Designing a nanobody against quinol monooxygenase YgiN

The target is YgiN from Eubacteriales, possibly a single domain of it: MFIVLVRYKCKQGLRENYLKAIKDNKIDEMSRSEEGCIRYEYSFGMEEDELILTEIWRDGEAIDYHKNSEHFARLGELKLQYVESTEFEKYSAEQI

The starting binder is a nanobody: QVQLVESGGGLVQAGGSLRLSCAASGSISELQAFGWYRQAPGKERELVAAIPSSGATTYYADSVKGRFTISRDNAKNTVYLQMNSLKPEDTAVYYCAALEDDESFRYWGQGTQVTVSS

In silico complex, binder last:
């Protein structure tokens, strides 16, 4: 399985607006409902305007399916509006 | 690697129209979204319009809603900004941007000048 950690630095004061837009567009709901999705979870970071997304995917095919979805493309448009920069980490992992 | 080339800028009278083009080349199949930004002298760069790679949902800044239209031509790998009812306040360098689907990179064009005379 794969673990993906995404750290969004949102534009000043827009972290909650970004999360609201994600939920209003059902991007989190649709991502979480994908068959290959094990986890798709948002949390606030310790730094100001920081939003963290934790993703766990069954395999590379699950990730490819997610990246080809309409809700993934819609998320990209929201990132341009609300996000200043992104840090992205991907790990191959085994559940114990 | 993605290259973005803007064209279509110029001088126009207030109330006039311009169409900006952004031709994308390189590894464009992994792009998630496109945007048009502008930067007026002494101002911060601002997003004016955005379109996802799917083309379904679009964003417009409040200052341009109803006047500007973003669109794509997938066959030409080109993103457009149709600018109508131009105002002197729209004077800026306009930049095309593209977001990679892994979110590690945001690509920028060189910019195209738009000048709106009163």
């Amino acid at each position: 399985m794969f673990i993906v950690l995404v750290r969004y630095k949102c534009k000043q004061g827009l972290r909650e607006n970004y999360l609201k837009a994600i939920k209003d567009n059902k991007i989190d709901e649709m991502s979480r409902s994908e068959e290959g999705c094990i986890r798709y979870e948002y949390s606030f970071g310790m730094e100001e305007d920081e939003l963290i997304l934790t993703e766990i995917w069954r395999d590379g095919e699950a990730i490819d399916y997610h990246k080809n979805s309409e809700h993934f493309a819609r998320l990209g448009e929201l990132k341009l509006q609300y996000v200043e920069s992104t840090e992205f980490e991907k790990y191959s992992a085994e559940q114990i | 690697q993605v290259q973005l080339v803007e064209s279509g800028g110029g001088l126009v009278q207030a109330g006039g129209s311009l169409r900006l083009s952004c031709a994308a080349s390189g590894s464009i199949s992994e792009l998630q979204a496109f945007g048009w930004y502008r930067q007026a002298p002494g101002k911060e760069r601002e997003l004016v319009a955005a379109i996802p790679s799917s083309g379904a949902t679009t964003y417009y800044a409040d200052s341009v809603k109803g006047r500007f239209t973003i669109s794509r031509d997938n066959a030409k790998n080109t993103v457009y900004l149709q600018m109508n009812s131009l105002k002197p306040e729209d004077t800026a360098v306009y930049y095309c941007a593209a977001l990679e689907d892994d979110e590690s990179f945001r690509y920028w064009g060189q910019g195209t000048q738009v000048t709106v005379s009163s």

Residues are numbered sequentially along each chain, not by an antibody scheme. The site is a mostly helical stretch of the target from K67 to Q81, with T86 and F88 on a nearby strand. All structures and binding effects here are model estimates, untested by experiment. Each candidate is compared with the parent sequence, the best design up to that point.

We begin with Q to S at position 32, in the binder's CDR1. The glutamine lies against target F72, G76 and K79, hydrogen bonding to K79 and the F72 backbone. Predicted affinity falls, and the candidate cannot be placed reliably on the target. Serine is polar too, but probably too short to span these partners.

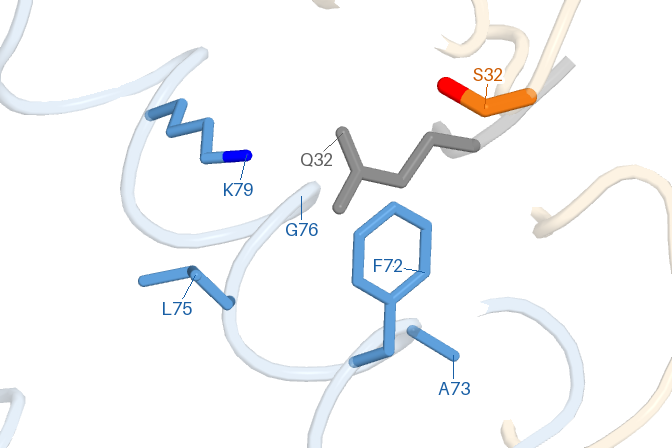
Q to S at position 32 near target F72, G76 and K79, with the old side chain gray, the new one orange and target residues blue. Only one of the repeated predictions is pictured each time, with dashes for its possible hydrogen bonds; some don't hold up in repeat predictions, and the text doesn't count them.

Next is S to G at position 104 in CDR3, where the serine grazes target F88. This is a predicted gain, and the change is kept. Glycine only brushes target T86, so contacts explain little; its flexible backbone may help the loop settle.

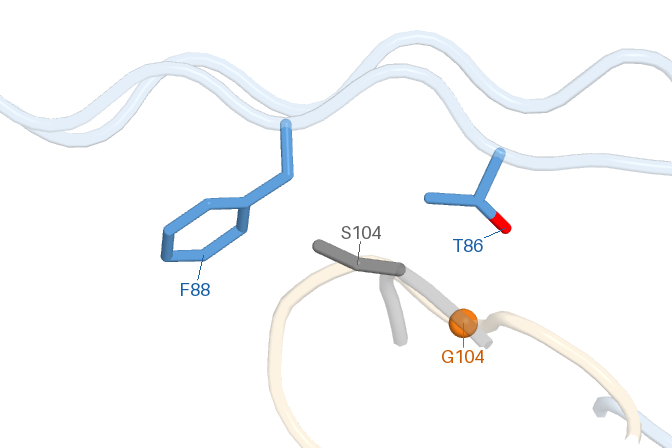
S to G at position 104, with target T86 and F88.

In CDR1, G to D at position 35 replaces a glycine in faint contact with target L80. The candidate is expected to be a much weaker binder. No dependable complex emerges, perhaps because a charged side chain is crowded in beside a hydrophobic leucine.

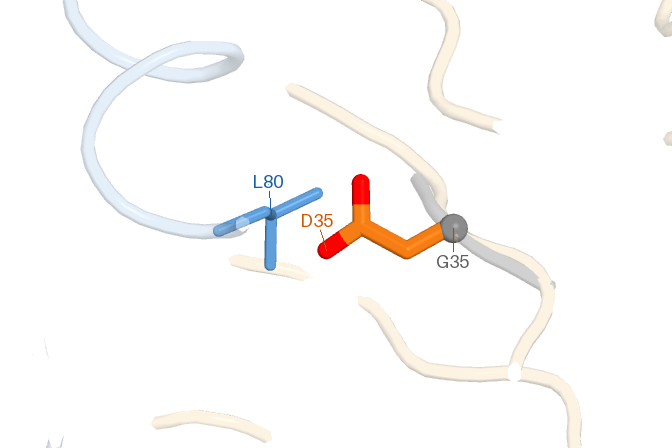
G to D at position 35, overlaid on the parent's pose near target L80.

Y to G at position 59 removes a CDR2 ring that rests on target E77 and Q81. Predicted affinity is about unchanged, and the parent sequence stays. The glycine hydrogen bonds to E77 through its backbone, which needs no side chain. The ring appears dispensable.

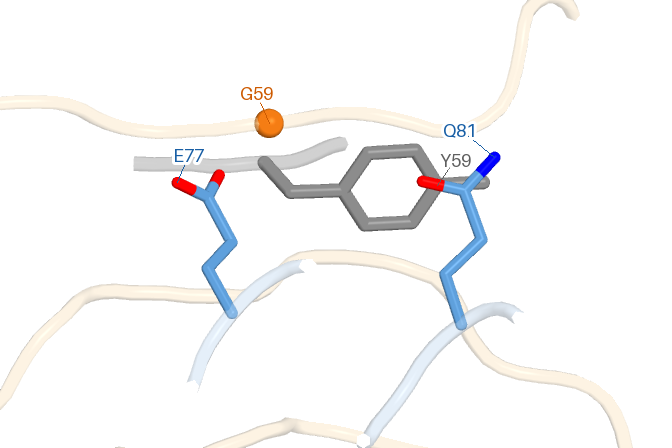
Y to G at position 59, with target E77 and Q81.

One candidate combines F to Y at position 34, P to L at position 52 and G to D at position 104. F34 and G104 skim target L80 and T86 respectively, while P52 sits against A73. A large predicted loss follows, with no trustworthy binding arrangement. Replacing proline or glycine can reshape a loop, but no single change can be blamed.

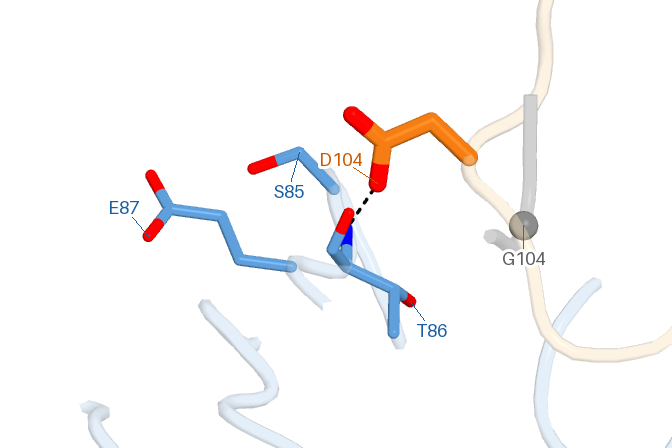
G to D at position 104, with target S85, T86 and E87.

Consider D to S at position 101 in CDR3. The aspartate forms a salt bridge with target K67 and leans on F72. Predicted affinity rises sharply, and this becomes the parent sequence. Serine keeps the F72 contact and adds a backbone hydrogen bond to K79, while binder R106 gains one to the target's E84 backbone. A small neutral residue may suit the aromatic neighbor better, and may ease repulsion within this acidic loop.

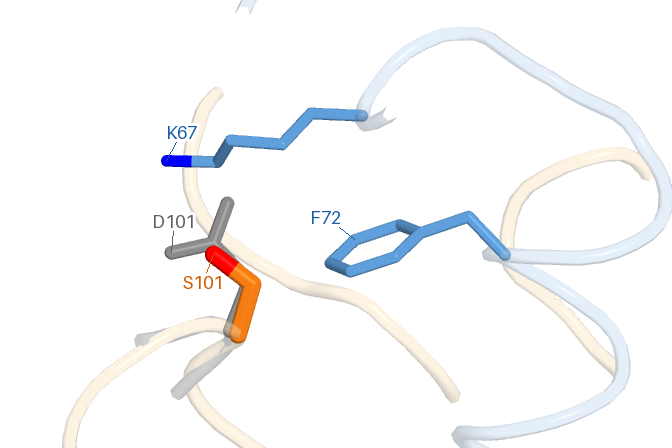
D to S at position 101, with target K67 and F72.

A to N at position 33 alters a CDR1 residue nestled against target G76 and L80. The result is a large predicted loss, and the binder finds no convincing placement. Target G76 has no side chain and lets the binder come very close, probably leaving too little room for asparagine.

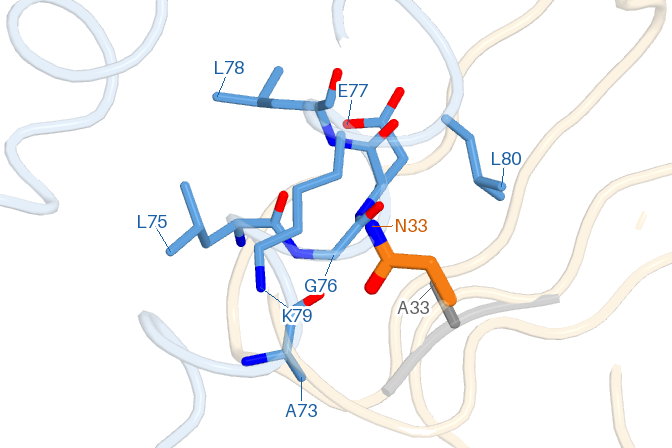
A to N at position 33, overlaid on the parent's pose beside target A73 and L75 through L80.

With F to T at position 34, the residue replaced has only a glancing contact with target L80. This candidate is expected to be a weaker binder. Threonine still grazes L80, and binder Y37 gains packing and a hydrogen bond there. However, the S101 bond to target K79 goes, as do the contacts of P52 with target R74 and D102 with target F88. The phenylalanine may support the loops from within the nanobody.

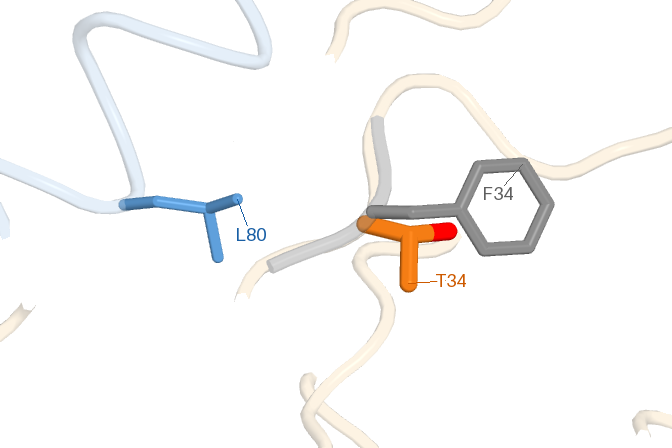
F to T at position 34, with target L80.

Now take S to I at position 54, F to K at position 105 and R to V at position 106. S54 lightly meets target E70 and A73, F105 has no lasting target contact, and R106 hydrogen bonds to the backbone of K79, V83 and E84. Together they give a predicted gain, and all three are carried forward. Isoleucine fits against target N68, E70 and A73, while K105 and V106 make no steady contact and P52 loses target R74. The added nonpolar packing may outweigh the lost bonds, though the changes cannot be credited separately.

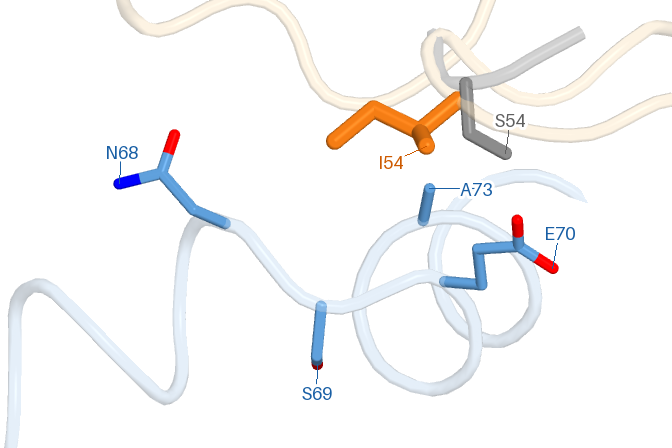
S to I at position 54, with target N68, S69, E70 and A73.

E to L at position 100 changes a CDR3 residue that does not consistently reach the target. Predicted affinity falls. Leucine stays clear as well, but binder Q32, I54 and D102 lose packing with target K79, N68 and F88 respectively, despite a new salt bridge from D102 to K90. The effect is presumably indirect, through loop shape.

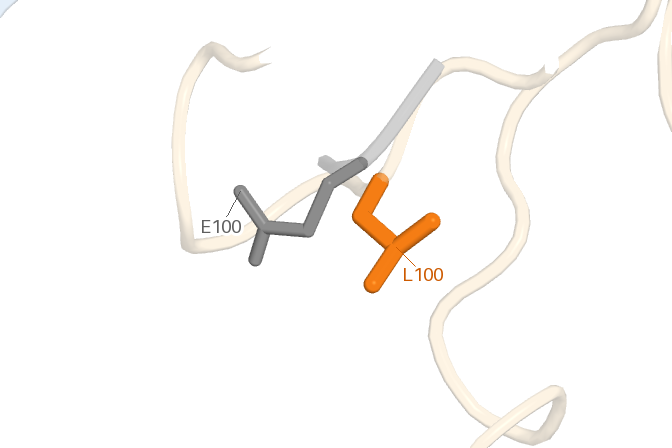
E to L at position 100, with no target residue close enough to show.

Within CDR2, a candidate makes A to Y at position 50, S to M at position 53 and I to Y at position 54. A50 rests on target E77, S53 brushes A73, and I54 covers N68, E70 and A73. It is expected to be a weaker binder. Y50 lies across G76, E77 and L80 and hydrogen bonds to the A73 and E77 backbone, and binder A56 and T57 bond to E70. Yet M53 makes no lasting contact, Y54 keeps only N68, and binder Q32 and A33 lose target G76, with Q32 also losing its packing against K79. The added bulk may lever CDR1 off the helix.

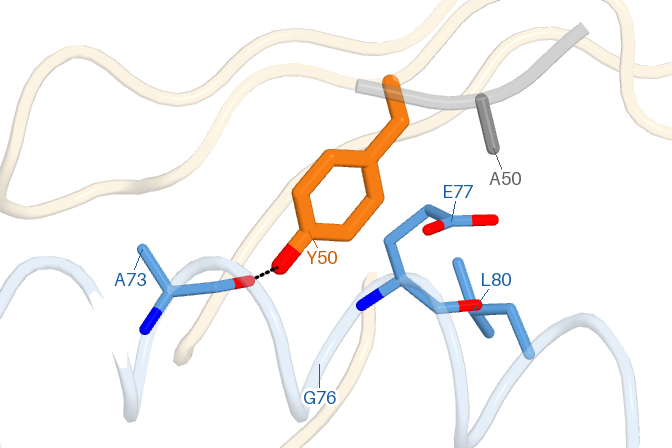
A to Y at position 50, with target A73, G76, E77 and L80.

Another combines A to T at position 33, L to Y at position 99 and S to T at position 101. A33 and L99 both meet target G76, L99 also meets K79, and S101 touches F72 and bonds to K79. Predicted affinity falls steeply, and no credible complex forms. Every replacement is larger, which suggests crowding without showing which matters most.

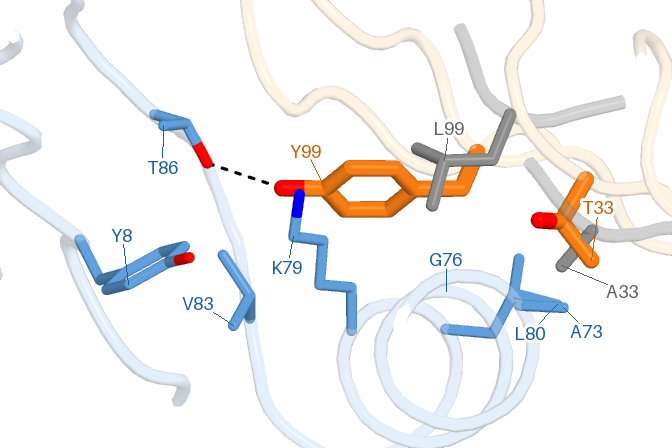
L to Y at position 99 and A to T at position 33, with target residues including G76, K79 and L80.

Q to Y at position 32 comes with L to I at position 99 and E to D at position 103. Q32 holds target F72, G76 and K79, L99 adjoins G76 and K79, and E103 lies on F88. The predicted loss is large. I99 keeps its partners and adds L80, but Y32 retains only packing with F72, and D103 scarcely reaches T86 and F88. Contacts also shift elsewhere, with binder D102 leaving target F88. Losing the glutamine's hydrogen bonds is a plausible contributor.

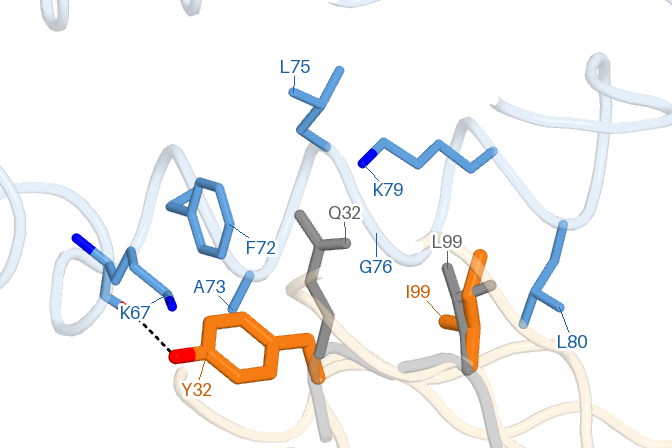
Q to Y at position 32 and L to I at position 99, with target residues including F72, G76 and K79.

F to T at position 34 returns on the current parent sequence, where F34 still just skims target L80. Predicted affinity falls again. Threonine grazes L80 and binder Y37 bonds to its backbone, but D102 once more loses target F88, consistent with an indirect structural role for F34.

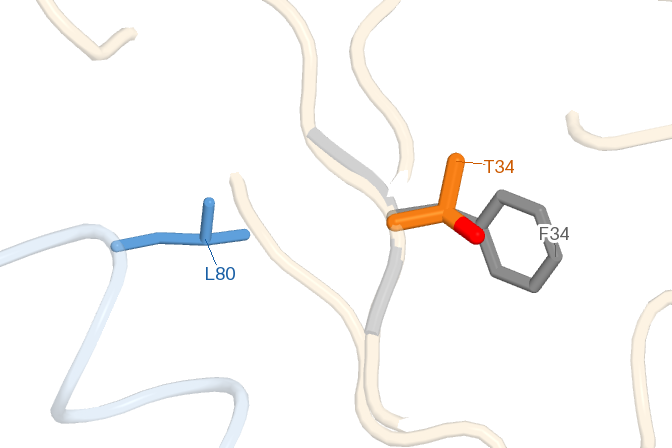
F to T at position 34, beside target L80.

A to K at position 50 replaces the alanine next to target E77. The candidate is expected to be a far weaker binder, and its position on the target is uncertain. Although lysine could pair with glutamate, the space probably favors a small residue, as the tyrosine candidate also suggests.

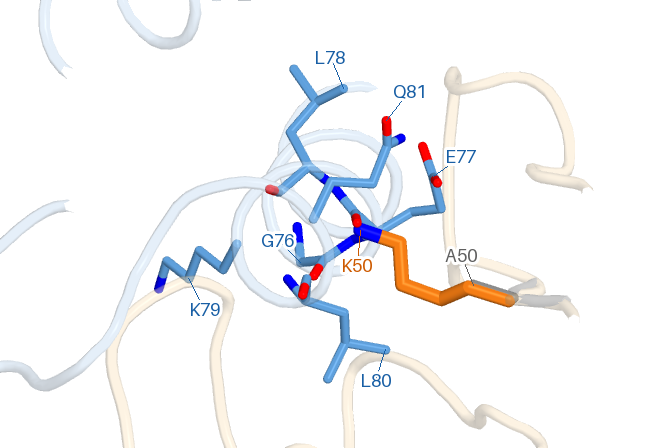
A to K at position 50, overlaid on the parent's pose beside target G76 through Q81.

The same A to K at position 50 is then joined by Q to L at position 32 and I to N at position 54. The old residues contact, in turn, target E77, the F72, G76 and K79 patch, and the N68, E70 and A73 patch. This is a large predicted loss, without a reliable complex. The lysine alone has that effect, so we learn little about the other changes.

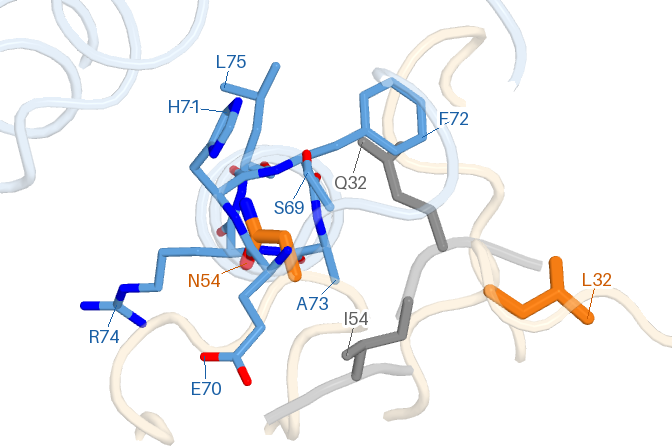
Q to L at position 32 and I to N at position 54, overlaid on the parent's pose beside target S69 through L75.

A further candidate has T to V at position 57, Y to I at position 59 and D to E at position 102. T57 meets target R74, Y59 meets E77 and Q81, and D102 touches F88 and forms a salt bridge with K67. Predicted affinity falls. I59 and E102 preserve those contacts, but V57 only brushes R74 and E77, and binder I54 loses target A73. Binder A33 and Y37 gain contacts, so the cause is unclear, though CDR2 may sit less snugly.

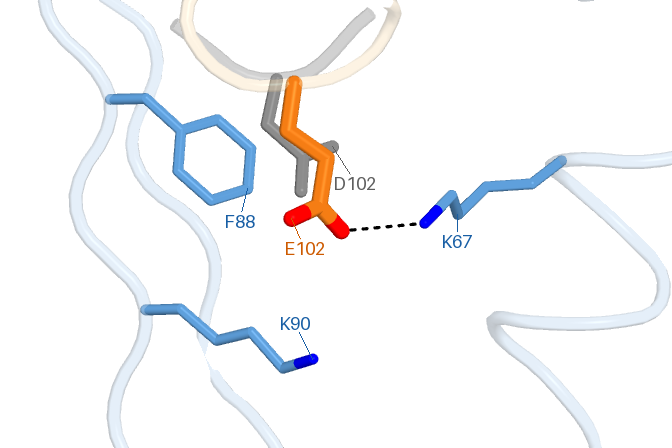
D to E at position 102, with target K67, F88 and K90.

The best design overall carries I54, S101, G104, K105 and V106, and is expected to be a much stronger binder than the start: QVQLVESGGGLVQAGGSLRLSCAASGSISELQAFGWYRQAPGKERELVAAIPSIGATTYYADSVKGRFTISRDNAKNTVYLQMNSLKPEDTAVYYCAALESDEGKVYWGQGTQVTVSS

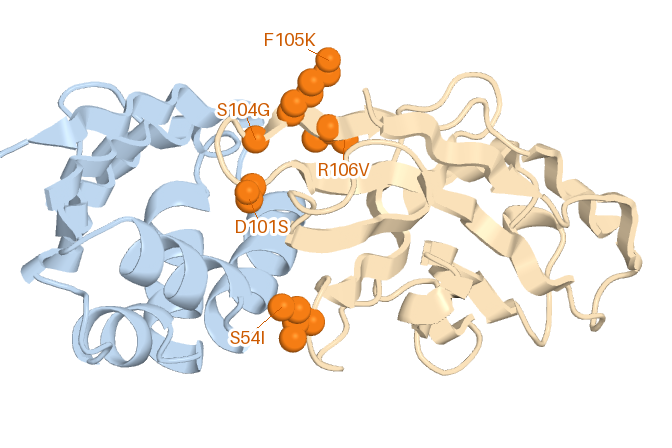
The final complex, with the target pale blue, the binder pale orange and side chains that differ from the start as orange spheres.

The predictions favor a close fit to the target helix around F72, G76 and K79. Binder position 32 suits glutamine, which both packs and hydrogen bonds, with leucine at 99 alongside. Positions 33, 35 and 50 favor very small residues, and 101 favors serine over aspartate. Isoleucine at 54 covers target N68, E70 and A73, though its benefit is seen only in combination. Acidic binder residues E30 and D102 pair with target K67, while D102 and E103 rest on F88.

The models also favor keeping F34, E100 and G104 despite their minimal contact, whereas the ring at 59 seems optional. They disfavor added bulk or charge against the target's G76 to L80 face, and new contacts that come at the expense of binder Q32 and A33.